The target is the ComK protein from Anaerobranca, possibly a single domain of it. The binding site centres on a group of strands and their connecting loops, bordered by a helix near the N-terminus. The binder is a 122-residue nanobody, numbered sequentially along its chain rather than by an antibody scheme. All structures and reported effects come from computational prediction, not from measurement.

Target sequence: MKKNDLGKIIREIAAIIPIYLPGRGIASQIHLKKGEVLLDKRDSKKIVADLAALLAVDLGGLKKFVRLKLNIRNTVPLPLNPELLFVPIRVRKPVVPRDCATGYFNYFCIEDVLEKDKFAQIILVDGKKIDTIQRERTIRNTILFANLAYREWQFNYVNPFVKGVGKELYKSAKLEMIKNIMEDDFRY

Starting nanobody: QVQLQESGGGLVQAGGSLRLSCAASGSDFRRGSFGWYRQAPGKEREFVATIFWLGDTDYADSVKGRFTISRDNAKNTVYLQMNSLKPEDTAVYYCAVIGSGGGSGRGDFDYWGQGTQVTVSS

Each design is compared with the template, the best sequence up to that point, which is initially the starting nanobody.

The first design carries W53Y in CDR2. Binder Trp53 rests against target Asp5, Ile9, Leu38, Leu39 and Asp40, with hydrogen bonds to Asp40 and the Leu39 backbone. The substitution is predicted to disfavor binding. Tyrosine keeps the strand contacts but loses the helix residues and the Asp40 hydrogen bond, suggesting that the larger indole is needed to span both surfaces.

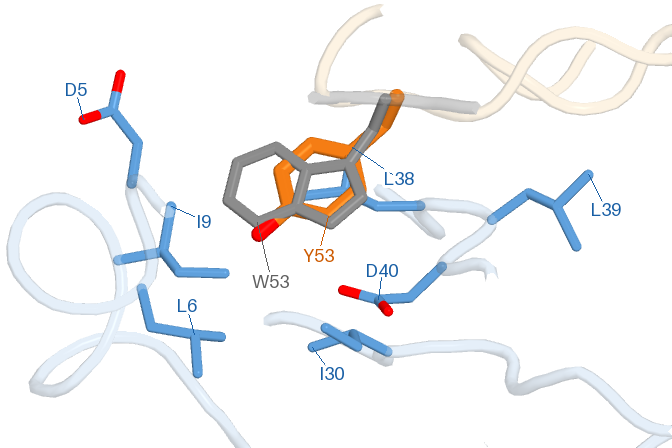
W53Y beside target Asp5, Ile9 and Leu38 to Asp40, with the old side chain gray, the new one orange and target residues blue. Dashes in these pictures mark polar contacts in a single prediction; the description keeps to bonds found in a majority of the models.

F52V/T57S alters two CDR2 residues. Binder Phe52 lies against target Leu21, Arg24, Leu39, Asp40 and Lys41, whereas Thr57 only grazes Lys41. The prediction suggests much poorer binding, and no reliable pose emerges. Removing the well-surrounded ring is the likelier cause, although the two substitutions are not separated.

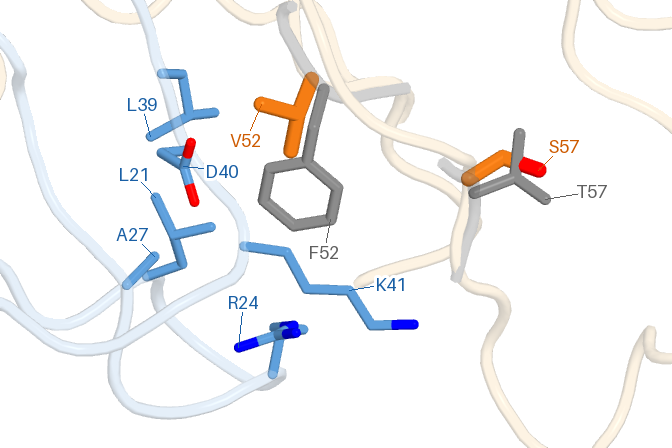
F52V/T57S laid onto the template pose, near target Leu21, Arg24 and Leu39 to Lys41.

In L54D/G107D, binder Leu54 (CDR2) starts against target Asp5, and Gly107 (CDR3) has marginal contact with target Ile19. This design is probably a better binder by the prediction, and it becomes the template. The pose shifts: binder Asp107 meets target Tyr20, and binder Arg106 pairs with target Asp131. Asp54 stays against target Asp5 despite the like charge of nearby target Asp40. The new CDR3 contacts may help, but neither substitution can be credited alone.

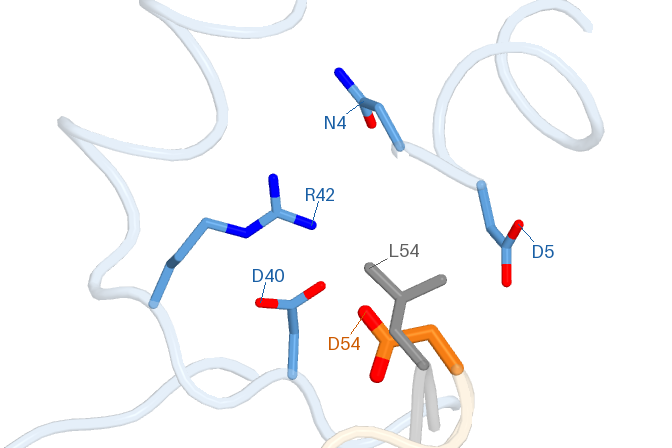
L54D near target Asn4, Asp5, Asp40 and Arg42.

G101K replaces a CDR3 glycine that has no persistent target contact. The computed result is a gain over the template, and the substitution is carried forward. Lys101 only brushes target Gln29, and the Arg106 and Asp107 contacts just described are lost, so the contacts do not explain the gain.

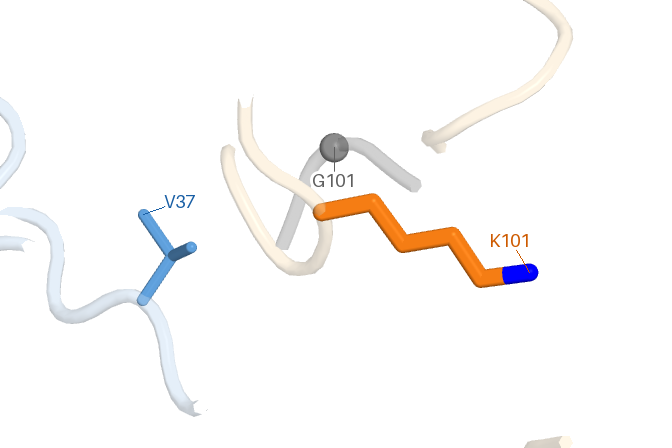
G101K near target Val37, with the previous binder laid onto the new pose.

D54E lengthens binder Asp54, which in this template forms a salt bridge with target Arg42 while lying close to target Asp5 and Asp40. The prediction is a large regression. Glutamate keeps the bridge and adds contacts with target Asn4 and the Asp5 backbone, but binder Thr50 and Thr57 lose hydrogen bonds to target Arg24 and Lys41. The extra methylene may displace CDR2.

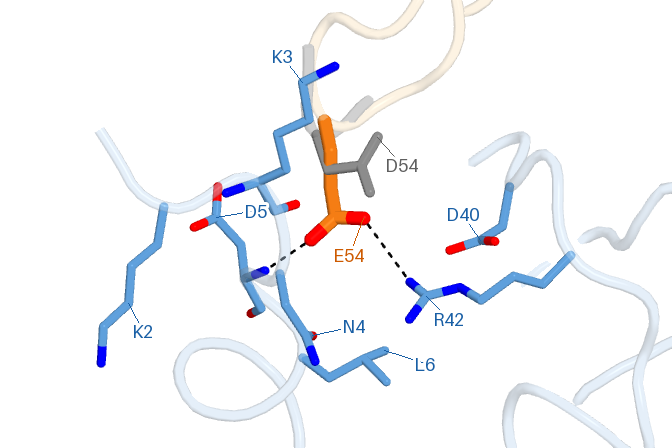
D54E among target Asn4, Asp5, Asp40 and Arg42.

S33Y enlarges CDR1 Ser33, which touches target Leu39 and hydrogen-bonds to its backbone. Next to the template, the variant is predicted to bind worse. Tyrosine contacts target Leu21 and Leu39, but the hydrogen bond disappears and the pose moves. A short hydroxyl side chain appears better suited to reaching this backbone.

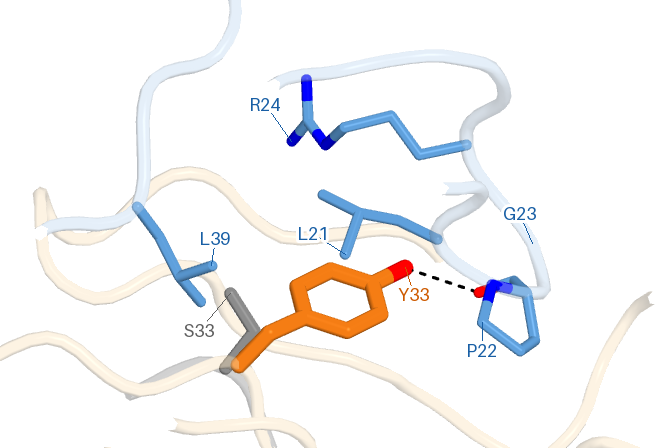
S33Y near target Leu21 and Leu39, with the previous binder laid onto the new pose.

I98F changes CDR3 Ile98, whose target partner is Leu39. The substitution is predicted to favor binding and joins the template. In an adjusted pose, phenylalanine covers target Gln29, Val37, Leu38 and Leu39, and framework residues Tyr37 and Phe47 engage target Pro22 and Gly23. The ring probably covers this largely nonpolar strand surface more fully than isoleucine does.

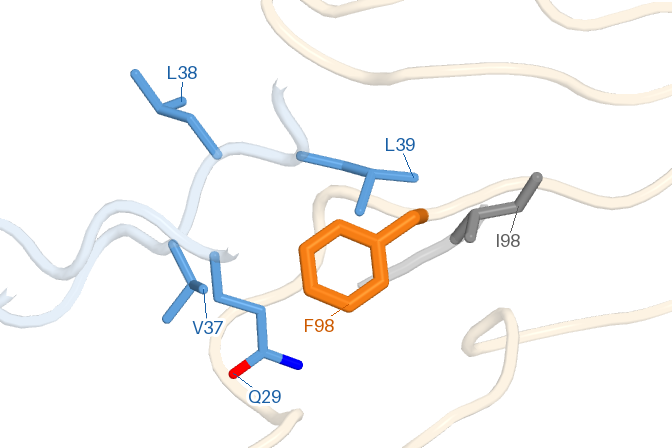
I98F against target Gln29, Val37, Leu38 and Leu39.

R31W/K101Y replaces two basic residues. CDR1 Arg31 forms a salt bridge with target Glu36, and Lys101 lightly touches target Lys34, Gly35 and Lys128. Modelling suggests much poorer binding. Trp31 lies against target Leu38, Tyr101 remains peripheral, and binder Asp56 loses its salt bridge to target Lys41. Giving up the Glu36 ion pair may contribute, though either substitution could be responsible.

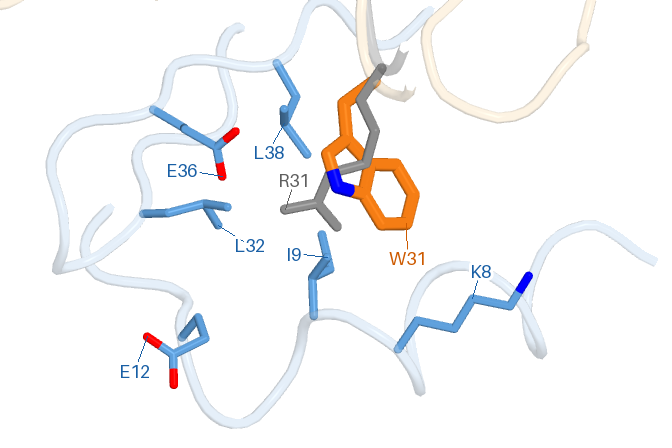
R31W near target Glu12, Glu36 and Leu38.

G103I adds a side chain to CDR3 Gly103, whose backbone hydrogen-bonds to target Gln29. The prediction indicates a probably neutral change, and the template stays. Isoleucine makes only faint contact with Gln29, so this particular hydrogen bond seems dispensable.

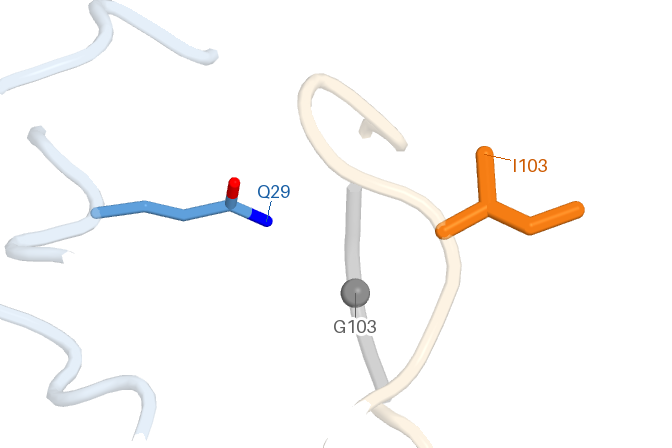
G103I beside target Gln29.

D58Y replaces CDR2 Asp58, which forms a salt bridge with target Arg24 and touches target Lys41. The computed result is a large loss relative to the template. Tyrosine rests on Arg24 without pairing with its charge, and binder Asp54 and Thr57 lose their bonds to target Arg42 and Lys41. This basic patch appears to call for a carboxylate.

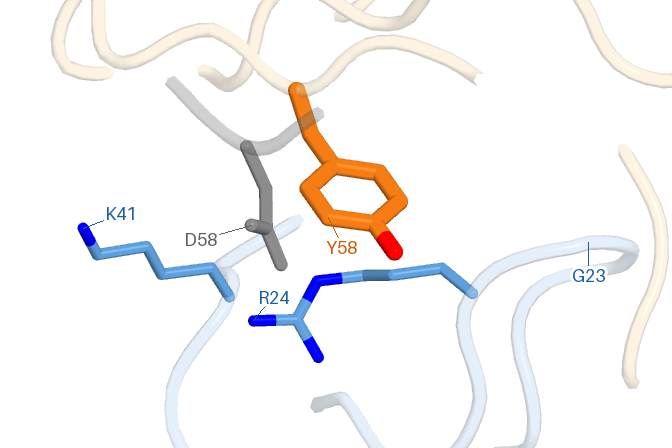
D58Y near target Gly23, Arg24 and Lys41.

F52E puts an acid in place of binder Phe52, which now contacts target Leu21, Leu39, Asp40 and Lys41. A large regression is predicted, with no dependable pose. Burying a charge between leucines and beside Asp40 is probably costly. As with valine, the broad aromatic surface is also lost.

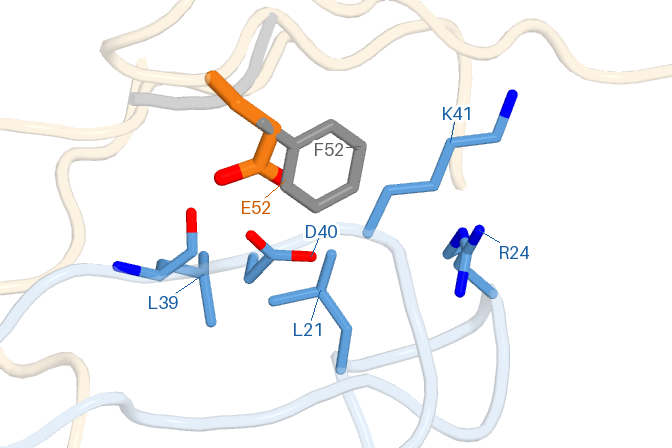
F52E laid onto the template pose, among target Leu21, Arg24 and Leu39 to Lys41.

G103N/S104W changes adjacent CDR3 residues: Gly103, bonded through its backbone to target Gln29, and Ser104, which touches target Lys128. The variant is expected to bind worse than the template. Asn103 scarcely reaches Gln29, while Trp104 contacts target His31 and Lys128. Because isoleucine gives up the same hydrogen bond without penalty, the bulky tryptophan is a plausible but unproven cause.

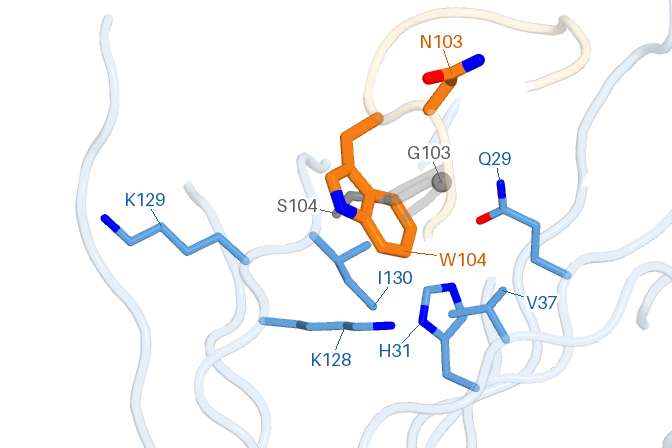
G103N/S104W near target Gln29, His31 and Lys128.

S100D/G103D introduces two acids into CDR3, where Ser100 skims target Val37 and Gly103 bonds to target Gln29. The pair is predicted to strongly disfavor binding. Neither aspartate finds a charged partner, binder Gly105 loses its bond to Gln29, and binder Tyr37 and Phe109 no longer press on target Pro22. The unpaired charges may unsettle the loop.

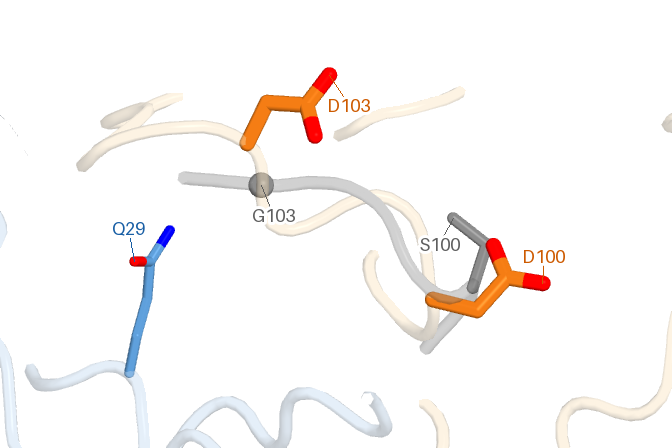
S100D/G103D near target Gln29.

D58N/G99A alters binder Asp58, the salt-bridge partner of target Arg24, and CDR3 Gly99, which just reaches target Val37. The prediction suggests much poorer binding. Asn58 still touches target Arg24 and Lys41 but forms no ion pair, and Ala99 makes no lasting contact. This agrees with D58Y in pointing to the charge, although alanine may share the cost.

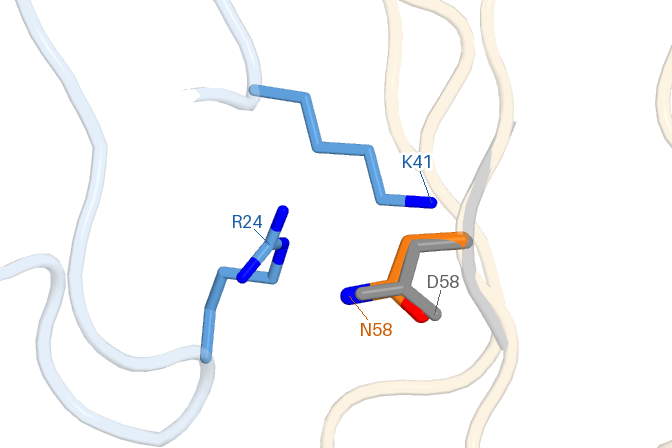
D58N beside target Arg24 and Lys41.

S33D places a carboxylate where binder Ser33 hydrogen-bonds to the backbone of target Leu39. The prediction points to a much worse binder, and no pose can be assigned with confidence. Aspartate would bring a charge against a leucine and near target Asp40. Together with S33Y, this suggests that the position needs to be both small and neutral.

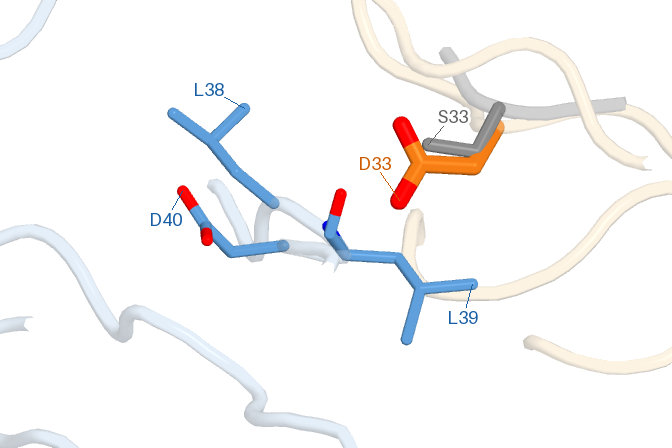
S33D laid onto the template pose, near target Leu38, Leu39 and Asp40.

D54E/R106W changes binder Asp54, paired with target Arg42 beside Asp5 and Asp40, and CDR3 Arg106, whose backbone bonds to target Gln29. The computed result is a large loss. Glu54 keeps the salt bridge and Trp106 meets target Ile17, but the framework loses contacts with target Pro22 and Gly23. D54E alone fares similarly on an earlier template, so the effect of tryptophan remains unclear.

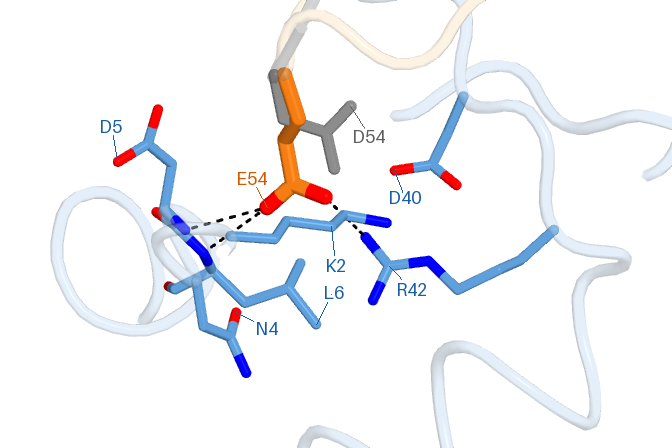
D54E near target Asp5, Leu6, Asp40 and Arg42.

G105Y adds a ring to CDR3 Gly105, another backbone partner of target Gln29. Essentially no change from the template is predicted, and the substitution is not kept. Tyrosine lies on target Ile17, Ile19 and Ile130, while binder Ser104 bonds to Gln29 in place of Gly103 and Gly105. The added nonpolar contact may merely offset the rearrangement of the loop.

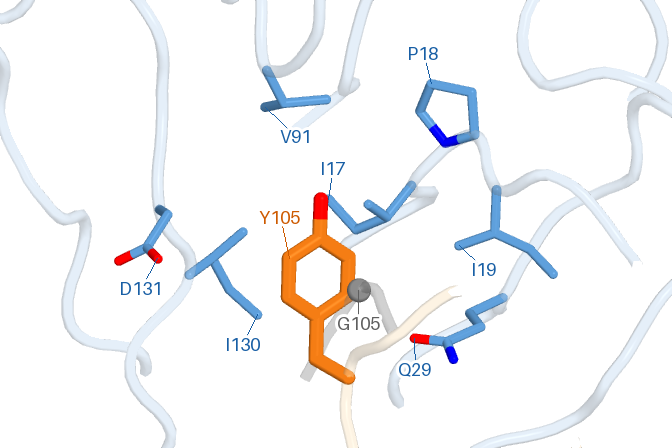
G105Y near target Ile17, Ile19, Gln29 and Ile130.

F52Y/D107Q alters binder Phe52, set against target Leu21 and Leu39 to Lys41, and binder Asp107. In this template Asp107 touches target Tyr20, bonds to its backbone and pairs with target Arg92. The variant is predicted to bind far worse. Tyr52 hydrogen-bonds to target Arg24 but leaves Leu21, Gln107 contacts only target Ile19, and binder Phe109 loses target Leu21 and Pro22. Either the added hydroxyl or the missing charge could account for this.

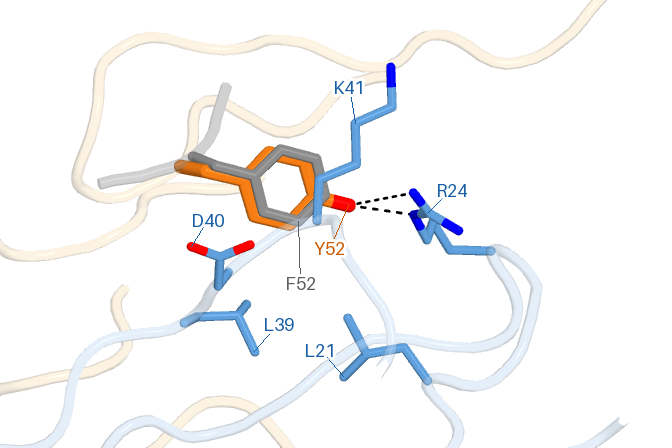
F52Y among target Leu21, Arg24 and Leu39 to Lys41.

The best design overall is L54D/I98F/G101K/G107D. It has a confidently modelled interface and is predicted to bind far better than the starting nanobody.

Final nanobody: QVQLQESGGGLVQAGGSLRLSCAASGSDFRRGSFGWYRQAPGKEREFVATIFWDGDTDYADSVKGRFTISRDNAKNTVYLQMNSLKPEDTAVYYCAVFGSKGGSGRDDFDYWGQGTQVTVSS

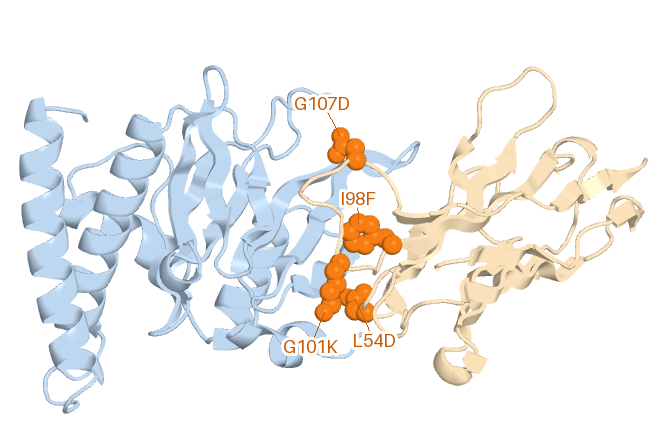
The final complex, with the target pale blue, the binder pale orange and the side chains that differ from the start as orange spheres.

The predictions favor a binder that covers target Leu21 and Val37 to Leu39 with aromatic side chains: phenylalanine at binder positions 52 and 98, and tryptophan at 53 to reach the adjoining helix. Small, neutral Ser33 bonds to the target Leu39 backbone, while binder Tyr37, Phe47 and Phe109 cover the target loop around Pro22.

Around this core, the modelled interface relies on complementary charges. Binder Asp58, Asp56, Asp54 and Asp107 pair with target Arg24, Lys41, Arg42 and Arg92, respectively, and binder Arg31 pairs with target Glu36. The evidence for keeping a charge is clearest at position 58. Lysine is favored over glycine at 101, without an evident contact to explain it.

The predictions argue against charge or bulk at binder position 33, loss of the ring at 52, a smaller ring at 53, a longer acid at 54, a neutral residue at 58, and acids at 100 and 103 together. Isoleucine at 103 and tyrosine at 105 are each tolerated without predicted benefit, so added contact alone need not improve a design.